# Minibinder mutations against uroporphyrinogen-III synthase

The target is uroporphyrinogen-III synthase from Geomicrobium sp. JCM 19055.

Target sequence: MIVTRSQGDVEPDPLMRVLHQKGIDAVHIPLVQQRAIHVDVTSIELERYDWIIFTSANAVKYFHDHYKATHFPSSVKVATVGKKTADVAKHYDYPVLINPEQRFTAESLYEELEPRVKKGDRVLIPNSKQSRDLLETKLTGLGARVDVHAFYETIPSTNLTRDQLSMLNNPIYPWCLRVRVR

Starting binder: GEEEDDEELKIFFKRLRKVKRQLLKLIKDLTPEEQEEIKEALKEYAKKEFLKFVGDTDDEELKKKYRKEFDEFWEKTLEPEWDERLEKNRKR

Predicted starting complex, target first:
């Protein structure tokens, strides 16, 4: 018996949808997972920065998890690349000053930052360990001092249960999203 | 560093190949049309997971670049492996 439960706006992956349509009942075990990287918040003093720039919603989430007990300095301006990232930052009451409205790209954000970033400005970019950040080079070219720090990482899934690992090795149980009876 | 990232990327694709092999066994008796539908769905699933892995970002141009890189890898390696396996199964 296959059950589907609606949980807001989350859509199943195309693979899970097709497998469900063919009557294949299997468990979805993601190929990757995300986890926090420890950051000593006393070593990264937010009030020393003029800008904090987020390029992903998860960067905001993991930054917030590290700094939620710390007062966010009123002197720090926040910029975001995409709308989802801006929405998450605003949810945590971070003061988003710049978010491109037409094109959600690092280039568009740089164009809006260029007239506002001064030589000697200090910029923090909270990011993932795997991220490549094109803004660092561009902002350094303006004379800013840019610190990129990893607050989380994306890794191949490592917290699989014994049953989940057995399913990966068993030819009868491919990866699939579990559905519930309604 | 870059060597560590290369090793994690190898693990990602090793697991993806395992999922591919398991799916091929499960769908061996489906029609060729259904098998193609599942192949494309696996490609889209794996691409979504790949984007999370290589550059969790809201930047639309960077996402487009990563999707292209995945598509090229898929077309050169995983898709031929899938197609050859199904041809072999049909000859049995």
């Amino acid at each position: 018996m296959i059950v589907t439960r609606s949980q807001g706006d989350v859509e199943p992956d195309p693979l899970m949808r097709v497998l469900h349509q063919k009557g294949i009942d299997a468990v979805h075990i993601p190929l990757v997972q995300q986890r926090a990287i420890h950051v000593d918040v006393t070593s990264i003093e937010l009030e020393r920065y003029d800008w904090i720039i987020f390029t992903s919603a998860n960067a905001v989430k993991y930054f917030h998890d590290h700094y939620k007990a710390t007062h966010f300095p009123s002197s720090v301006k926040v910029a975001t690349v995409g709308k989802k990232t801006a929405d998450v930052a605003k949810h945590y009451d971070y003061p988003v000053l710049i978010n491109p409205e037409q094109r959600f790209t690092a280039e568009s954000l740089y164009e809006e930052l260029e007239p506002r970033v001064k030589k000697g400005d200090r910029v923090l970019i909270p990011n993932s360990k795997q991220s490549r950040d094109l803004l660092e080079t561009k902002l350094t070219g303006l004379g800013a001092r840019v610190d990129v720090h990893a607050f989380y990482e994306t890794i191949p899934s490592t917290n699989l249960t014994r049953d989940q690992l057995s399913m990966l090795n068993n030819p009868i149980y491919p990866w699939c999203l579990r559905v519930r009876v309604r | 560093g870059e060597e560590e990232d290369d090793e994690e990327l190898k693990i990602f694709f090793k697991r993806l190949r395992k999922v591919k092999r398991q799916l091929l066994k499960l769908i061996k008796d489906l029609t060729p049309e259904e098998q193609e539908e599942i192949k494309e769905a696996l490609k889209e699933y794996a691409k979504k997971e790949f984007l999370k892995f290589v550059g969790d970002t809201d930047d639309e141009e960077l996402k487009k670049k990563y999707r292209k890189e995945f598509d090229e890898f898929w077309e050169k390696t995983l898709e031929p492996e899938w197609d050859e396996r199904l041809e072999k199964n049909r000859k049995r």

All structures and binding effects here come from computation, not measurement.

## Round 1: leucine 26 to lysine, lysine 52 to methionine, aspartate 58 to glutamate, arginine 85 to alanine

These binder mutations are expected to enhance affinity, and the variant becomes the incumbent. In the binder's loop, Asp58 hydrogen-bonded to target Thr55 and Thr85. The longer Glu58 keeps those bonds and also reaches the backbone of target Lys83 and Lys84, plausibly because a carboxylate suits the first turn of a helix. Met52, on helix 2, adds packing against target Gln34. Lys26 sits near the like charge of target Arg178, and position 85 stays off the interface. No mutation can be credited alone.

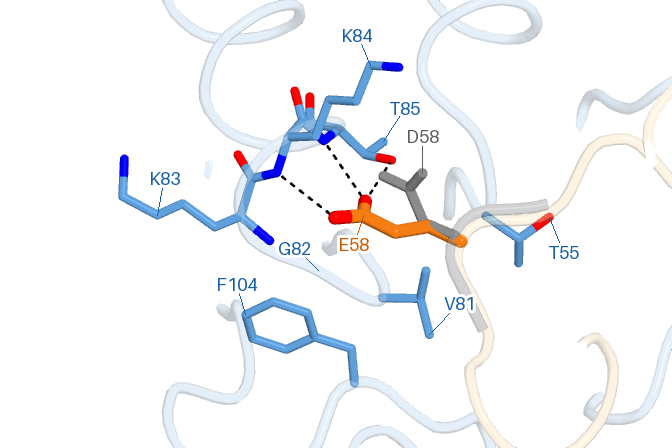
Aspartate 58 to glutamate beside target Thr55 and Gly82 to Thr85, with the old side chain gray, the new orange and the target blue. In every panel, a dashed line is a polar contact in that particular model; a bond that most other predictions lack is treated as absent in the text.

## Round 2: lysine 18 to glutamate, glycine 55 to arginine, glutamate 58 to phenylalanine

The modelled interaction gets much weaker, so the incumbent stays. The pose shifts, and Phe58 retains none of glutamate's bonds. Arg55 trades a backbone bond to target Ser131 for possible repulsion from target Lys84. Position 18 had little contact to lose.

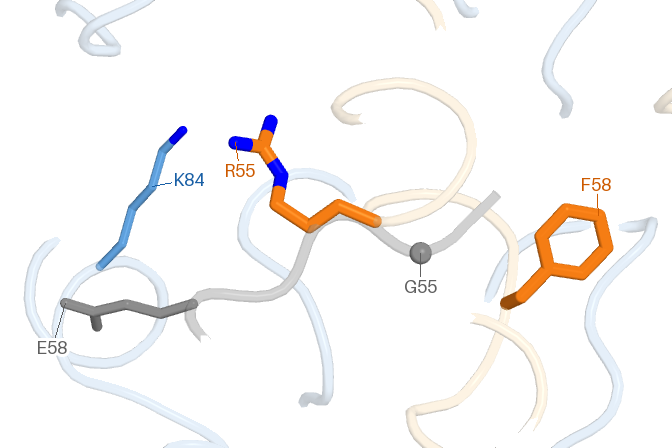
Glutamate 58 to phenylalanine and glycine 55 to arginine near target Lys84, with the old binder overlaid on the new pose.

## Round 3: lysine 18 to tyrosine, glutamate 49 to leucine, phenylalanine 53 to tryptophan, leucine 62 to glutamine

The calculation disfavors this set. Leu49, on helix 2, still rests against target Leu31 but lacks glutamate's hydrogen bonds to the backbone of target Leu31 and Val32, a likely cost. Trp53 finds no new partners, Tyr18 only grazes the target, and Gln62 gains a bond to the backbone of target Arg132.

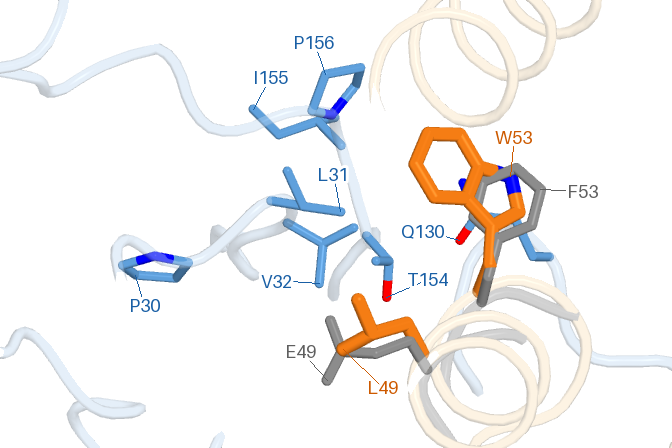
Phenylalanine 53 to tryptophan and glutamate 49 to leucine around target Leu31, Val32 and Pro156.

## Round 4: tyrosine 45 to phenylalanine, lysine 48 to serine, glutamate 49 to threonine

These helix 2 mutations are expected to reduce affinity. Without its hydroxyl, residue 45 loses hydrogen bonds to target His28 and Leu31, while the short Thr49 misses glutamate's backbone partners. In the shifted pose, Ser48 and Thr49 touch target Arg5, apparently too little compensation.

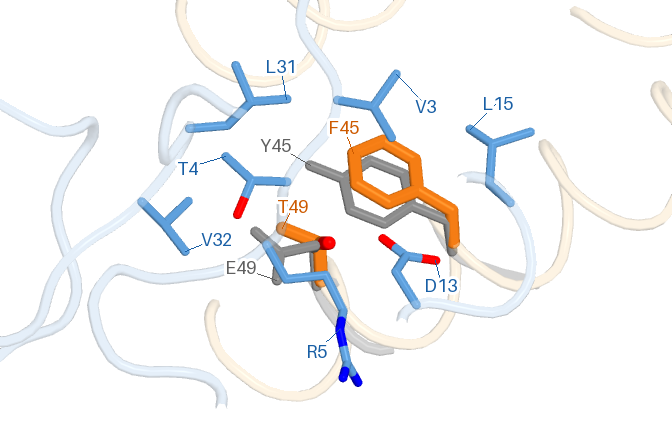
Tyrosine 45 to phenylalanine and glutamate 49 to threonine near target Arg5, Leu15, Leu31 and Val32.

## Round 5: leucine 42 to arginine, aspartate 56 to arginine, glutamate 58 to valine, glutamate 61 to aspartate

This combination is computed to be strongly unfavorable. No reliable pose emerges, so the new contacts are unknown. In the incumbent, Leu42 lies against target Leu15, Glu61 against target Thr105, and Asp56 bonds to target Gln34, Asn58 and Tyr152. Removing the carboxylates at both 56 and 58 may unseat the loop.

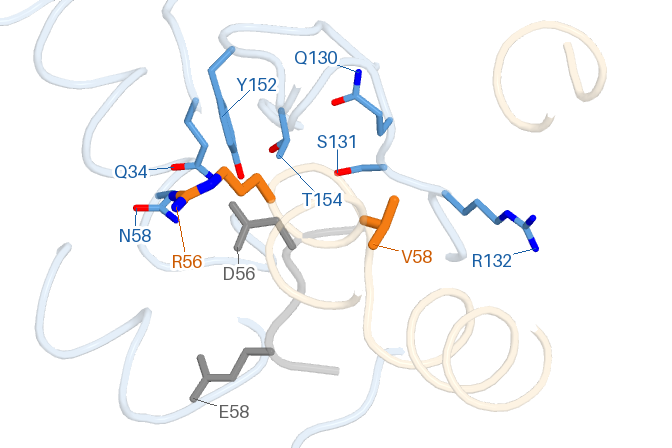
Glutamate 58 to valine and aspartate 56 to arginine, overlaid on the earlier pose near target Gln34, Asn58 and Tyr152.

## Round 6: leucine 23 to aspartate, glutamate 49 to threonine, methionine 52 to leucine, glutamate 61 to isoleucine

The modelled interaction weakens and the pose moves. Asp23, on helix 1, gives up hydrophobic contact with target Leu19, and Thr49 again lacks the backbone bonds. Leu52 leaves target Val32 and Gln34 for Arg5, while Ile61 stays on target Thr105. Several losses could contribute.

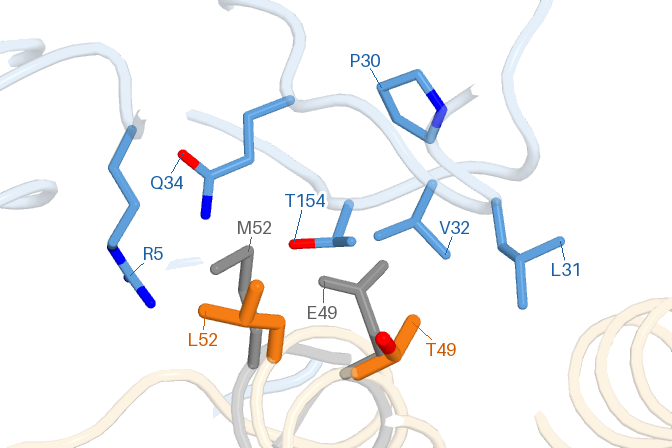
Methionine 52 to leucine and glutamate 49 to threonine near target Arg5, Val32 and Gln34.

## Round 7: lysine 26 to alanine, tyrosine 45 to arginine, phenylalanine 53 to tyrosine

Predicted affinity is essentially unchanged, and the incumbent stays. Arg45 loses target Leu31 but keeps the bond to target His28 and forms a salt bridge with target Asp13, suggesting that this site accepts different hydrogen-bond donors. Tyr53 keeps phenylalanine's partners. Ala26 sheds most of lysine's packing, along with its like-charge neighbor.

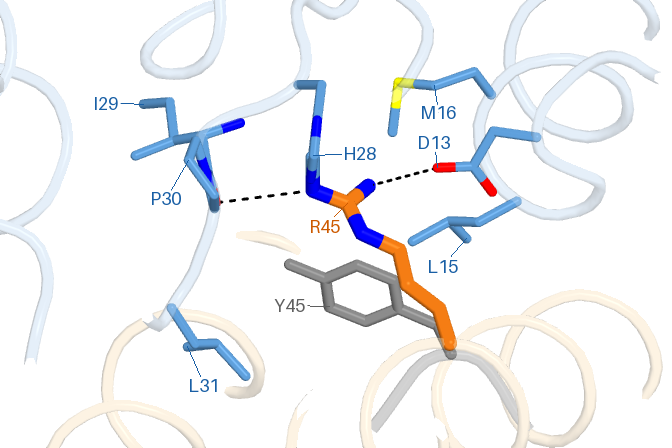
Tyrosine 45 to arginine near target Asp13, Leu15 and His28.

## Round 8: glutamate 8 to asparagine, arginine 17 to phenylalanine, alanine 41 to leucine

The calculation favors this variant, which becomes the incumbent. Leu41 extends alanine's contact with target Leu15 and Val18 to Pro14, probably covering this hydrophobic patch better. On helix 1, Phe17 meets target Tyr173 where arginine had no lasting contact, and Asn8 remains on target Pro156. The pose also shifts, further blurring individual contributions.

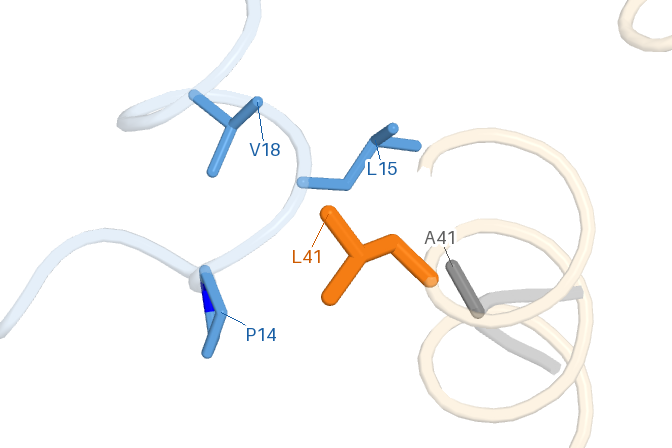
Alanine 41 to leucine beside target Pro14, Leu15 and Val18.

## Round 9: arginine 15 to glutamine, threonine 57 to serine, glutamate 61 to aspartate

The calculation is indifferent to this set, and it is not kept. Gln15 exchanges arginine's contacts with target Pro30, Ser157 and Leu160 for Thr158. Asp61 loses a salt bridge to target Arg103, and position 57 remains marginal. The lost contacts seem dispensable, or are offset by new packing from binder Ile11.

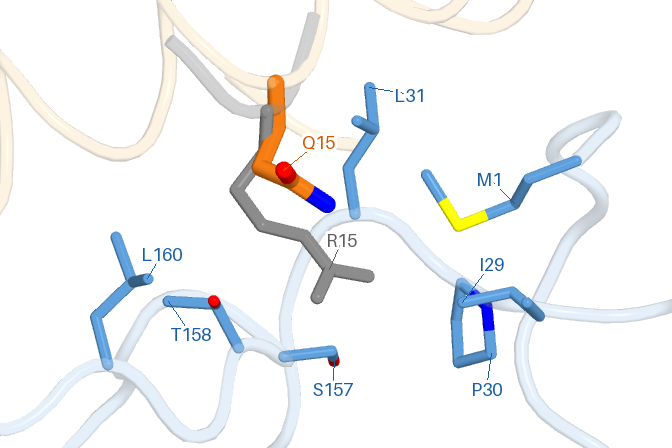
Arginine 15 to glutamine near target Pro30, Ser157, Thr158 and Leu160.

## Round 10: phenylalanine 17 to aspartate, leucine 41 to phenylalanine, glutamate 58 to methionine

A large drop in affinity is expected. Asp17 and Phe41 keep their predecessors' partners. Met58 moves toward target Thr105, Ala106 and Asp133, abandoning the bonds to target Lys83, Lys84 and Thr85, and binder Asp56 loses its bond to target Gln34. Packing seems a poor substitute for these polar contacts.

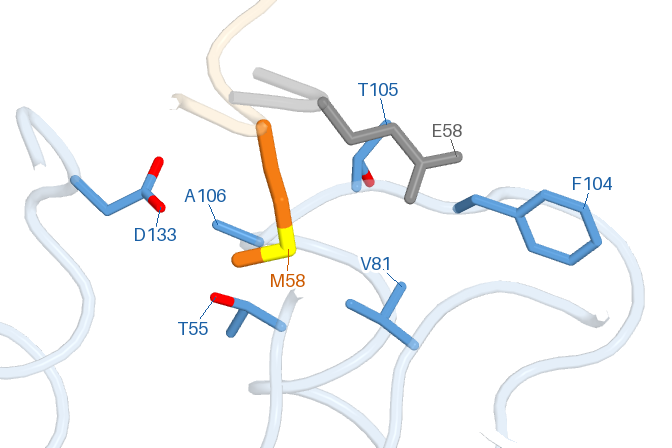
Glutamate 58 to methionine near target Thr55, Thr105 and Asp133, with the old binder overlaid on the new pose.

## Round 11: aspartate 5 to proline, lysine 10 to isoleucine, lysine 48 to serine, glutamate 58 to leucine

The modelled interaction is far weaker. Pro5 and Ile10 gain packing around target Tyr173, but Ser48 forfeits a salt bridge to target Asp13. Leu58 lies against target Thr55, Thr105 and Ala106 with no hydrogen bonds, again pointing to the missing carboxylate.

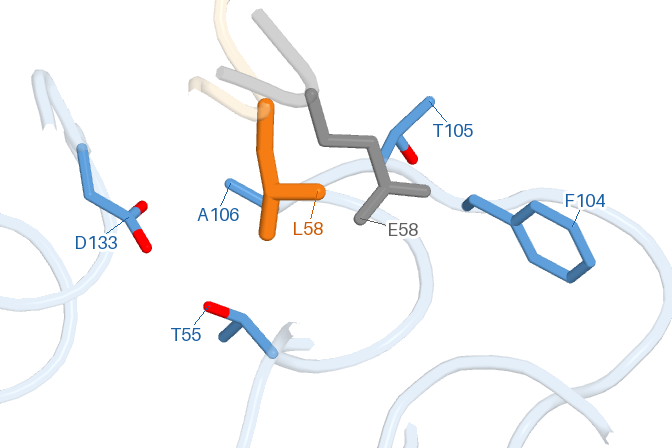
Glutamate 58 to leucine near target Thr55, Thr105 and Ala106, with the old binder overlaid on the new pose.

## Round 12: phenylalanine 12 to threonine, phenylalanine 13 to valine, leucine 30 to lysine

The trio is computed to be unfavorable. Thr12 only brushes target Leu31 and Val32, which phenylalanine covered, and Val13 keeps target Cys176 but loses Tyr173. Lys30 gains packing on target Ile24. Shrinking both helix 1 aromatics probably leaves hydrophobic surface uncovered.

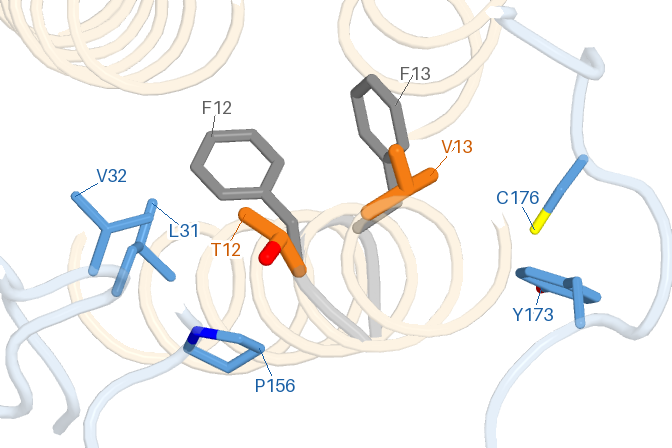
Phenylalanine 12 to threonine and phenylalanine 13 to valine near target Leu31, Val32, Tyr173 and Cys176.

## Round 13: aspartate 29 to asparagine, leucine 41 to alanine, methionine 52 to glutamate, glutamate 58 to aspartate

Predicted affinity falls. In a shifted pose, Ala41 touches only target Leu15, and Glu52 keeps its backbone bond to target Thr154 but none of methionine's packing. Asp58 still bonds to target Thr55 and Thr85 yet falls short of Lys83 and Lys84, suggesting that length matters alongside charge. Position 29 stays off the interface.

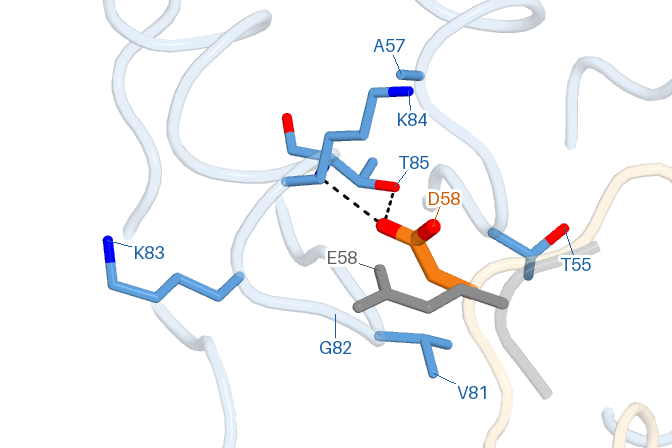
Glutamate 58 to aspartate beside target Thr55 and Gly82 to Thr85.

## Round 14: lysine 18 to leucine, alanine 46 to valine, aspartate 56 to glutamine, threonine 57 to histidine

These mutations are disfavored by the calculation. Leu18 stays on target Gln164, Val46 gains packing on target Leu31, and His57 remains peripheral. The likeliest cost is Gln56, which loses aspartate's hydrogen bonds to target Gln34, Asn58 and Tyr152.

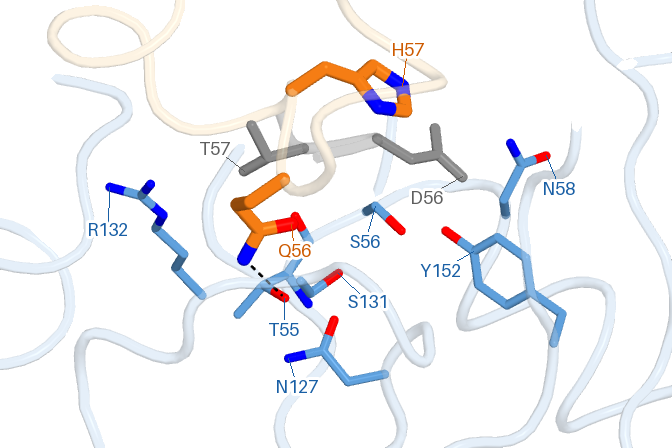
Aspartate 56 to glutamine and threonine 57 to histidine near target Ser56, Asn58 and Tyr152.

## Round 15: lysine 14 to aspartate, arginine 15 to serine, aspartate 59 to threonine

The modelled interaction holds about level, and the incumbent stays. Asp14 keeps only target Leu168, Ser15 hardly reaches the target, and Thr59 touches target Ala106 without aspartate's hydrogen bond. The contacts do not clearly explain why these losses cost so little.

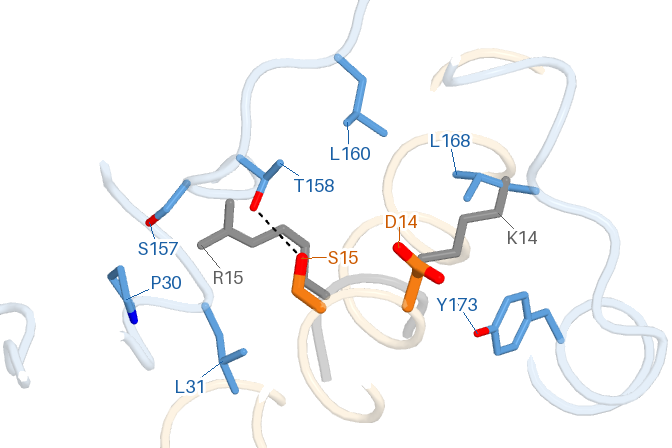
Lysine 14 to aspartate and arginine 15 to serine near target Pro30, Leu168 and Tyr173.

## Resulting design and target preferences

The best design comes from round 8 and also carries the round 1 mutations. Its interface is confidently modelled, and its predicted affinity exceeds the starting binder's.

Final binder: GEEEDDENLKIFFKRLFKVKRQLLKKIKDLTPEEQEEIKELLKEYAKKEFLMFVGDTEDEELKKKYRKEFDEFWEKTLEPEWDEALEKNRKR

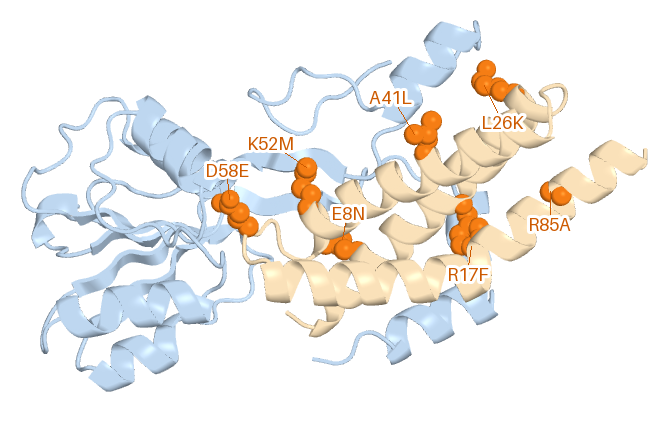
The whole complex, target pale blue and binder pale orange, with side chains that differ from the start as orange spheres.

Because mutations came in groups, preferences at single positions are inferences. The predictions most clearly favor glutamate at binder position 58, bonding to target Lys83, Lys84 and Thr85; every variant with a hydrophobic residue there fares far worse. They also favor Asp56 for target Gln34, Asn58 and Tyr152, Glu49 for the backbone of target Leu31 and Val32, and tyrosine or arginine at 45 for target His28.

For packing, the predictions favor Leu41 on target Pro14, Leu15 and Val18, Met52 on target Val32 and Gln34, and aromatics at 12, 13 and 17 against target Leu31, Val32 and Tyr173. Binder position 15 appears tolerant. They argue against shrinking those packing residues, adding charge at 23 or 52, and giving up the carboxylates at 49, 56 and 58.